# A minibinder against the helix and strand of a stress responsive protein

This site on a stress responsive protein from Flavobacteriaceae posed a mixed chemical problem. A helical stretch set leucine and isoleucine among charged side chains, while a neighbouring strand offered both nonpolar side chains and backbone groups able to form hydrogen bonds. A binder had to cover the greasy surface without burying polar groups unpaired.

Target sequence: METTEAACLGRFAHNVYFWFKEPNNEAHRQQMMASCRTLARESQYIQTVHIGTPALSDRDVVDDSFTFSWVVTFANAADQAAYQTEPVHLKFIEEASHLWEKVLVYDSEEINIP

Starting minibinder, 89 residues: SIKLLGAKPKNKKGTILAIFFEVNGKDIEVDVVWSPNLKRAFAFVWEGNNLKFAKIIKQDRLPSEKEMIKIAEEAIEEMLEGKPLVQQN

Co-folded model of the target and the binder:
């Protein structure tokens, strides 16, 4: 059980990991970062956001092979579903998706422990 | 190799259709989303939580359910042809 102060503000977590076709291309990284910042700023459903790159590690259990991570929370599953078709989110895909070669998504809901 | 198993609208407006296939023995879901603001249809091809392919096309009007299924089938065909993860027209 994590406290709400330590984990996130929203009860629904949407964690996305992107692998780029050309992960070392700096212009592509700047494009992705700019597109992510626009999505974070303009979405009406996102409660918290973390836009990241791998925290490099010598530990084998740590998968640091992705290029960018997009870790966001929502109030509930309905808000995440609305976010998926929000015009700013679809525009993000239209603009940035040519950069990606692999995308992996993990959605989770906060455990309700009384 | 591509078997349509069914389709379910995901919203009342008819702008989001989840379409279920069996493709070469694997369960595949294609979510087709129409955006009136962007005038685009998006087809997202999923195997579980793994995005296998996406197709973005010009679409001025709300596609019918039959048109969305056709878009989904074309997306699966392009995925099977080995096109890059995202195909945009």

All structures and outcomes here were computed, and none was tested by experiment.

In the starting model, the binder's strands and loops lay against the target's helical stretch from T85 to S97 and continued along W100 to V105. Each variant was made from the running best and compared with it.

## Along the target's helical stretch

The first variant carried V86→L, in binder strand 6, where the valine rested against target S97. It came out level with the starting design in the prediction and was not kept. The leucine reached target H98 as well as S97. Elsewhere, binder I56 settled against target E94, while binder L85 lost target K102. These small shifts may have offset one another.

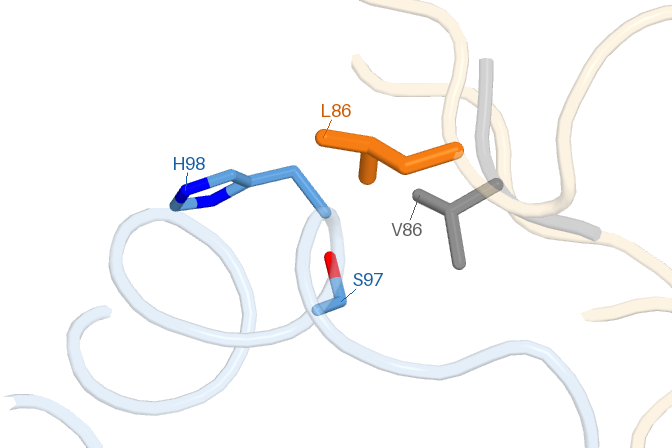
V86→L beside target S97 and H98, with the old side chain in gray, the new one in orange and target residues in blue. The close-ups each come from a single predicted structure, whose polar contacts are dashed; some don't hold up in repeat predictions, and the text doesn't count them.

I56→N changed a residue in binder strand 5 that only grazed target I93, E94 and S97. The mutation was predicted to weaken binding and was dropped. The variant could not be placed reliably on the target, so its contacts were unknown. Isoleucine suits a strand better than the polar asparagine does, and it may have supported the sheet or sheltered the nonpolar patch nearby.

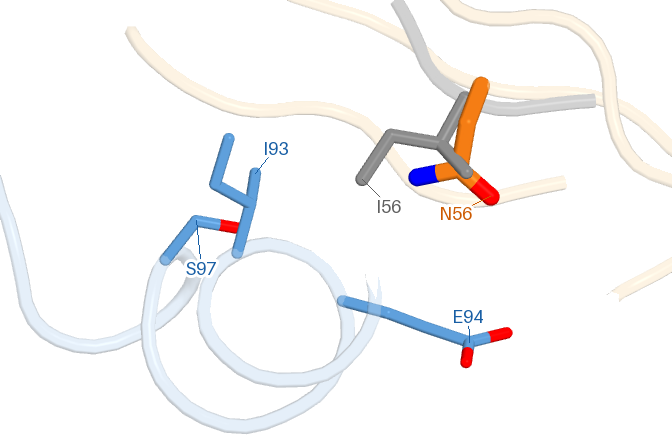
I56→N, overlaid on the earlier design's pose, with target I93, E94 and S97.

L38→H altered a binder loop residue that lay against target L90 and K91. This variant came out behind in the prediction, leaving the starting design in place. No dependable binding arrangement emerged for it. Leucine can meet both another leucine and the hydrocarbon stem of a lysine, and a flat, more polar histidine probably matched that surface less well.

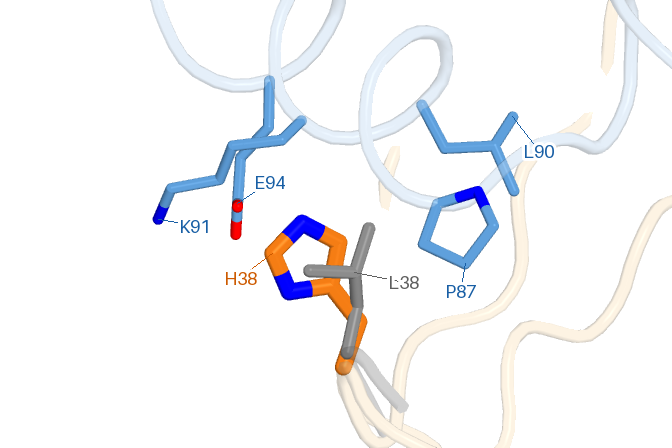
L38→H, superimposed on the earlier pose, near target P87, L90, K91 and E94.

In binder strand 3, V33→S replaced a valine in contact with target T85. It was predicted to weaken binding and was set aside. The binder's position became uncertain. Serine is smaller and more polar than valine, so it plausibly offered less surface to the threonine's methyl group and less support to its own strand.

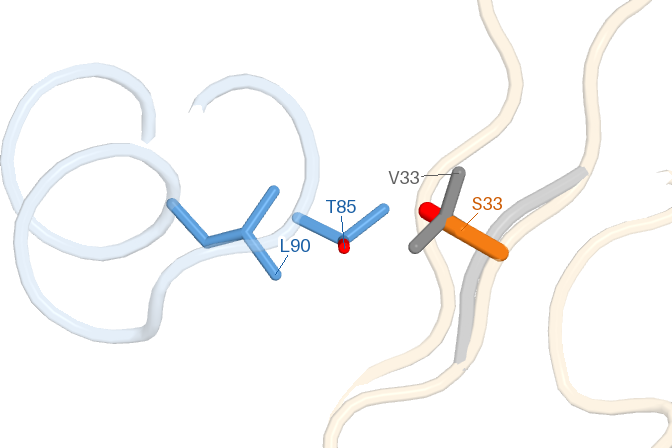
V33→S, placed in the earlier pose, with target T85 and L90.

V86→H returned to the binder valine beside target S97. Predicted binding was essentially unchanged, and the valine stayed. The histidine made a hydrogen bond to S97 and touched both S97 and H98 of the target. As with leucine here, binder I56 gained target E94 and binder L85 lost target K102. The position seemed to accept quite different side chains, and the new hydrogen bond may only have replaced one to water.

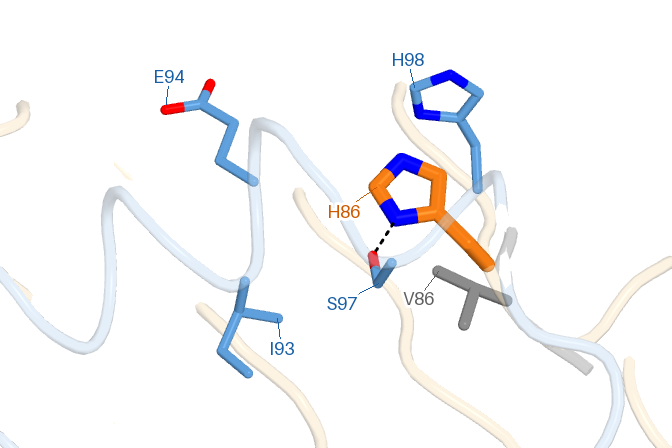
V86→H with target I93, E94, S97 and H98.

## The binder's sheet and loops

I19→V shortened a side chain in binder strand 2 that had no persistent contact with the target. The variant tied with the running best in the prediction and was not carried forward. Valine did not engage the target either, and the fold apparently tolerated the loss of a methyl group.

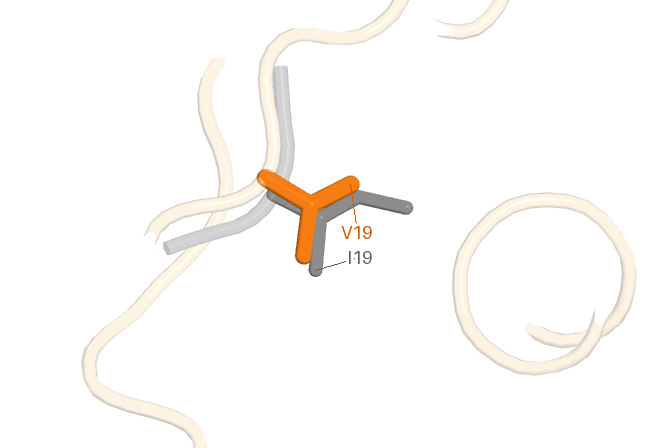
I19→V in the binder, with no target residue near enough to be drawn.

N37→E put an acid in the binder loop, where asparagine had leaned on target P87. It was predicted to strengthen binding and became the running best. The glutamate touched the same proline, so the contacts did not explain the gain. A longer side chain might have covered the ring better, or its charge might have drawn on target K91 from a distance, although no such salt bridge was seen.

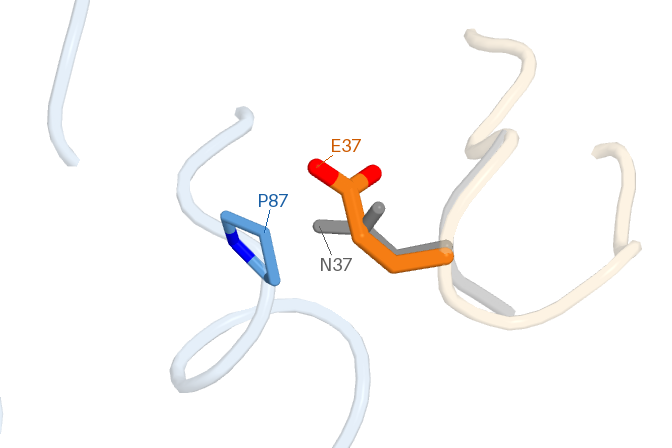
N37→E next to target P87.

With E37 in place, the next variant combined L38→F + Q88→N. Binder L38 had lain against target L90 and K91, and binder Q88, in strand 6, had hydrogen bonded to the backbone of target E94. The pair came out far behind in the prediction and was discarded. There was no trustworthy complex to inspect. Phenylalanine may have crowded the helix, and the shorter asparagine may have fallen short of the backbone, but the two effects could not be separated.

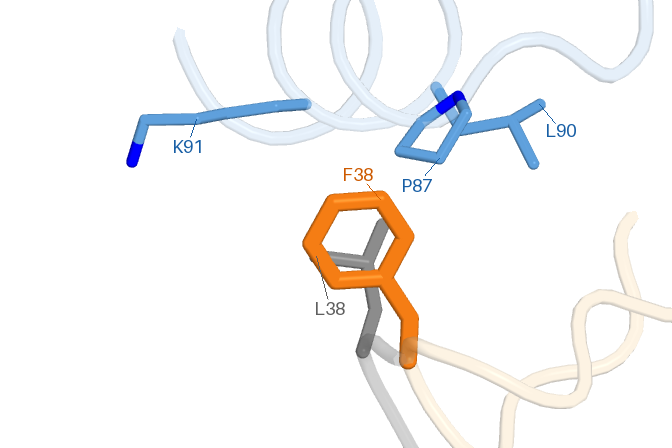
L38→F, overlaid on the earlier pose, with target P87, L90 and K91.

L85→R changed the binder loop residue that nestled against target W100, E101 and K102, where the target's strand began. The mutation was predicted to weaken binding greatly, and leucine was retained. The variant had no well-defined position on the target. Although arginine could in principle pair with E101, it also brought a positive charge near target K102 and K21, and it probably fitted the tryptophan's surroundings less well than a compact nonpolar group.

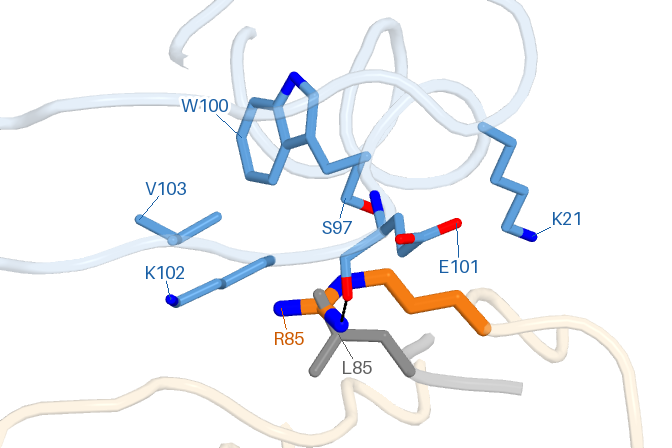
L85→R, set into the earlier pose, among target K21, S97, W100, E101, K102 and V103.

R40→A + F42→S altered binder strand 4. In the running best, R40 formed a salt bridge with target E94 and F42 pressed against target L90. The variant fell far behind in the prediction and was not kept. Its binding geometry was unresolved. Alanine cannot form a salt bridge and serine cannot cover a leucine as an aromatic ring does, so either loss, or both, could have been responsible.

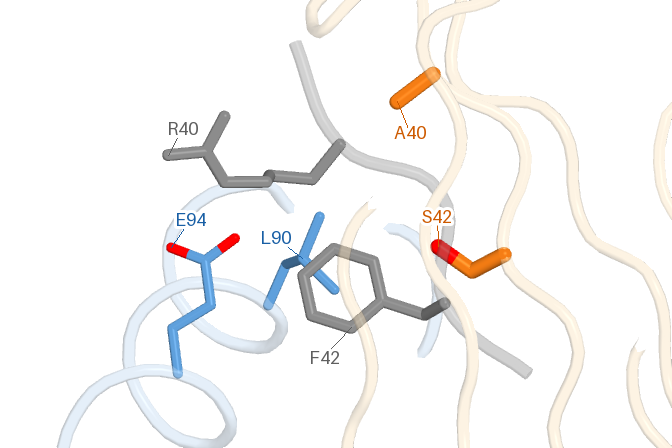
R40→A + F42→S, superimposed on the earlier pose, with target L90 and E94.

V33→I + A54→L enlarged two binder side chains. V33 had touched target T85, while A54, in strand 5, had no lasting contact with the target. This variant came out far ahead in the prediction, and both mutations entered the running best. I33 stayed against T85, L54 just brushed target I93 and S97, and binder F42 gained contact with target E94. The added nonpolar bulk may have filled gaps along the helix or firmed up the sheet. The contact changes were modest for so large a gain, and neither mutation was tested alone.

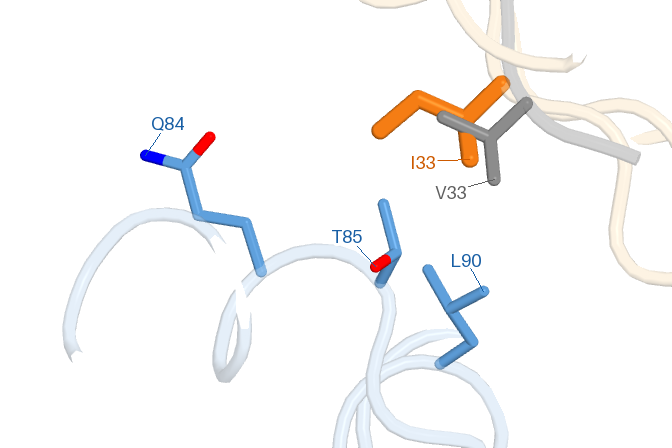
V33→I with target Q84, T85 and L90.

## The target's strand and the adjoining helix

The next variant was N49→L + I56→V. Binder N49, in a loop, had hydrogen bonded to the backbone of target V105 through both its own backbone and its side chain. Binder I56 had lightly touched target I93, E94 and S97. The combination was predicted to weaken binding sharply and was rejected. L49 lay against target Y106 with the bonds to V105 gone, and V56 made no steady contact, although binder Q88 gained a hydrogen bond to target S97. Lost pairing with the strand was a plausible cause, but the smaller residue at 56 may also have contributed.

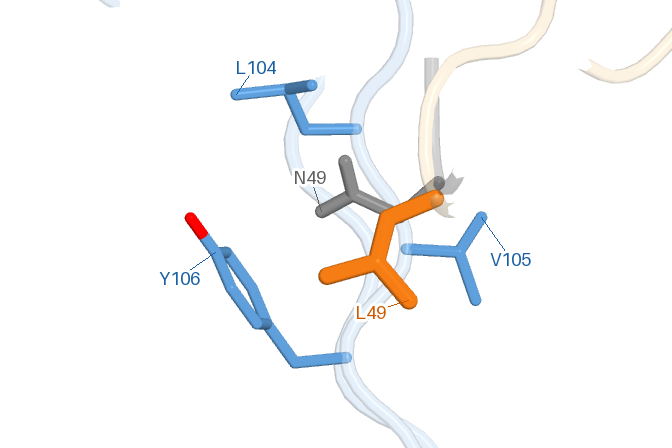
N49→L beside target L104, V105 and Y106.

N50→E changed the residue in binder strand 5 that sat against target L104. It came out ahead in the prediction and joined the running best. The glutamate kept the same partner, leaving the gain unexplained by contacts. Its extra methylene may have suited the leucine, or its charge may have complemented nearby target K102, though no salt bridge appeared.

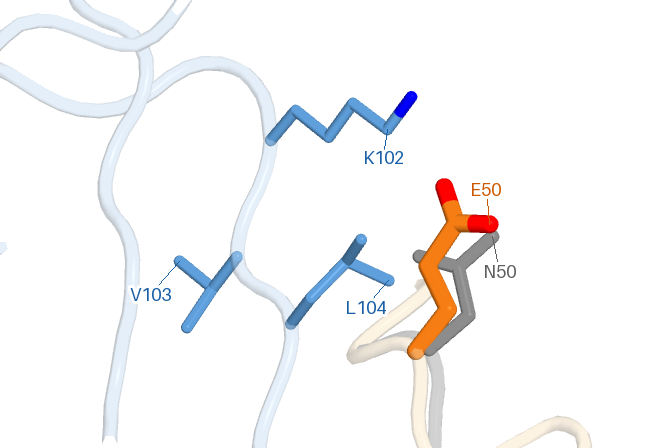
N50→E with target K102, V103 and L104.

F42→I replaced the ring in binder strand 4 that by now covered target L90, I93 and E94. The prediction put this variant far behind, so phenylalanine stayed. Isoleucine still met L90 and I93 but lost E94, and binder Q88 lost its hydrogen bond to the E94 backbone. New contacts from binder S35 to target L90 and from binder L54 to target I93 did not compensate. Nonpolar character alone seemed insufficient here, and the ring's breadth and reach probably mattered.

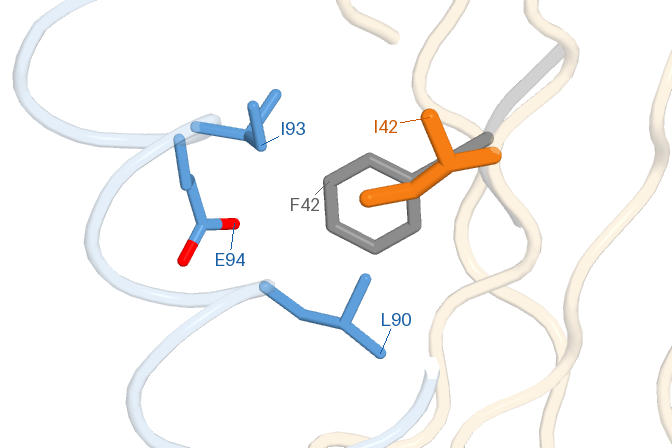
F42→I against target L90, I93 and E94.

## The binder's helix

K66→E reversed a charge in binder helix 1, where the lysine had no regular partner on the target. Predicted binding stayed about the same, and the mutation was not adopted. The glutamate also found no partner, which suggested that extra negative charge did not help wherever it was placed.

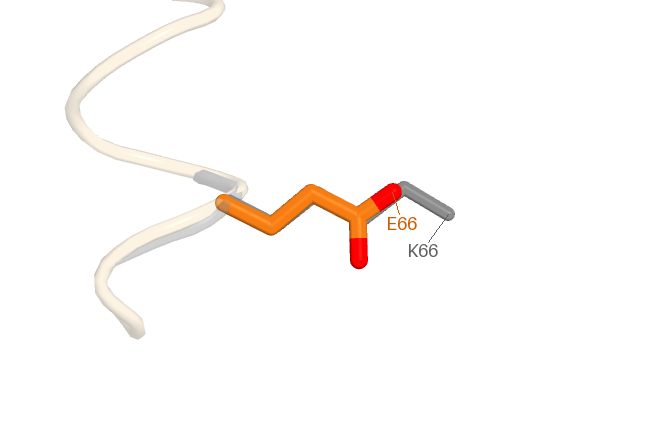
K66→E in the binder, with no target residue within drawing range.

M68→K put a charge in the same helix, replacing a methionine that made no sustained target contact. The variant came out even in the prediction, and the running best was unchanged. The lysine likewise formed no steady contact, so this position probably had little influence on the interface.

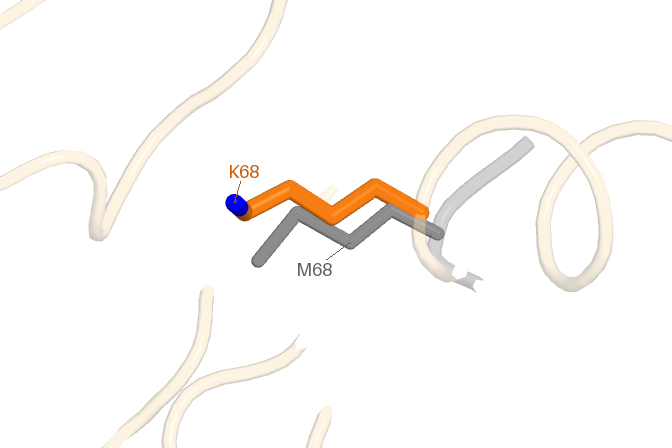
M68→K in the binder, with no target residue close enough to show.

## The whole interface

The best design overall carried V33→I + N37→E + N50→E + A54→L and came out far ahead of the start in the prediction.

Final sequence: SIKLLGAKPKNKKGTILAIFFEVNGKDIEVDVIWSPELKRAFAFVWEGNELKFLKIIKQDRLPSEKEMIKIAEEAIEEMLEGKPLVQQN

Its interface was modelled with confidence and retained nearly all the starting contacts. It also showed a backbone hydrogen bond between binder L51 and target V103, which could not be traced to a particular mutation.

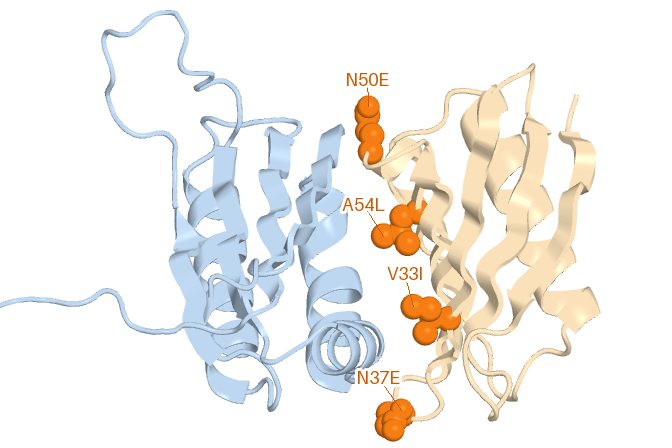
The final complex, with the target in pale blue, the binder in pale orange and the side chains that differ from the start as orange spheres.

Along the target's helical stretch, the predictions favored well-fitted nonpolar side chains: an aromatic ring at binder 42 over target L90 and I93, leucine at binder 38 against target L90 and K91, and isoleucine at binder 56 on the fringe. The larger binder residues I33 and L54 were favored as a pair. In the best design, binder R40 and Q88 held the side chain and backbone of target E94, though neither was mutated alone. Binder I16, F44 and W46 covered target T85, I93 and V105, respectively, and were never varied.

Along the target's strand, the predictions favored leucine at binder 85 beside target W100, and a design in which binder N49 and L51 hydrogen bonded to the target backbone. Glutamate was preferred to asparagine at binder 50 and, over by target P87, at binder 37. The single changes to avoid were serine at binder 33, histidine at 38, isoleucine at 42, asparagine at 56 and arginine at 85, most of which put polar groups on nonpolar contacts. The substitutions tried at binder 19, 66, 68 and 86 made little difference to predicted binding.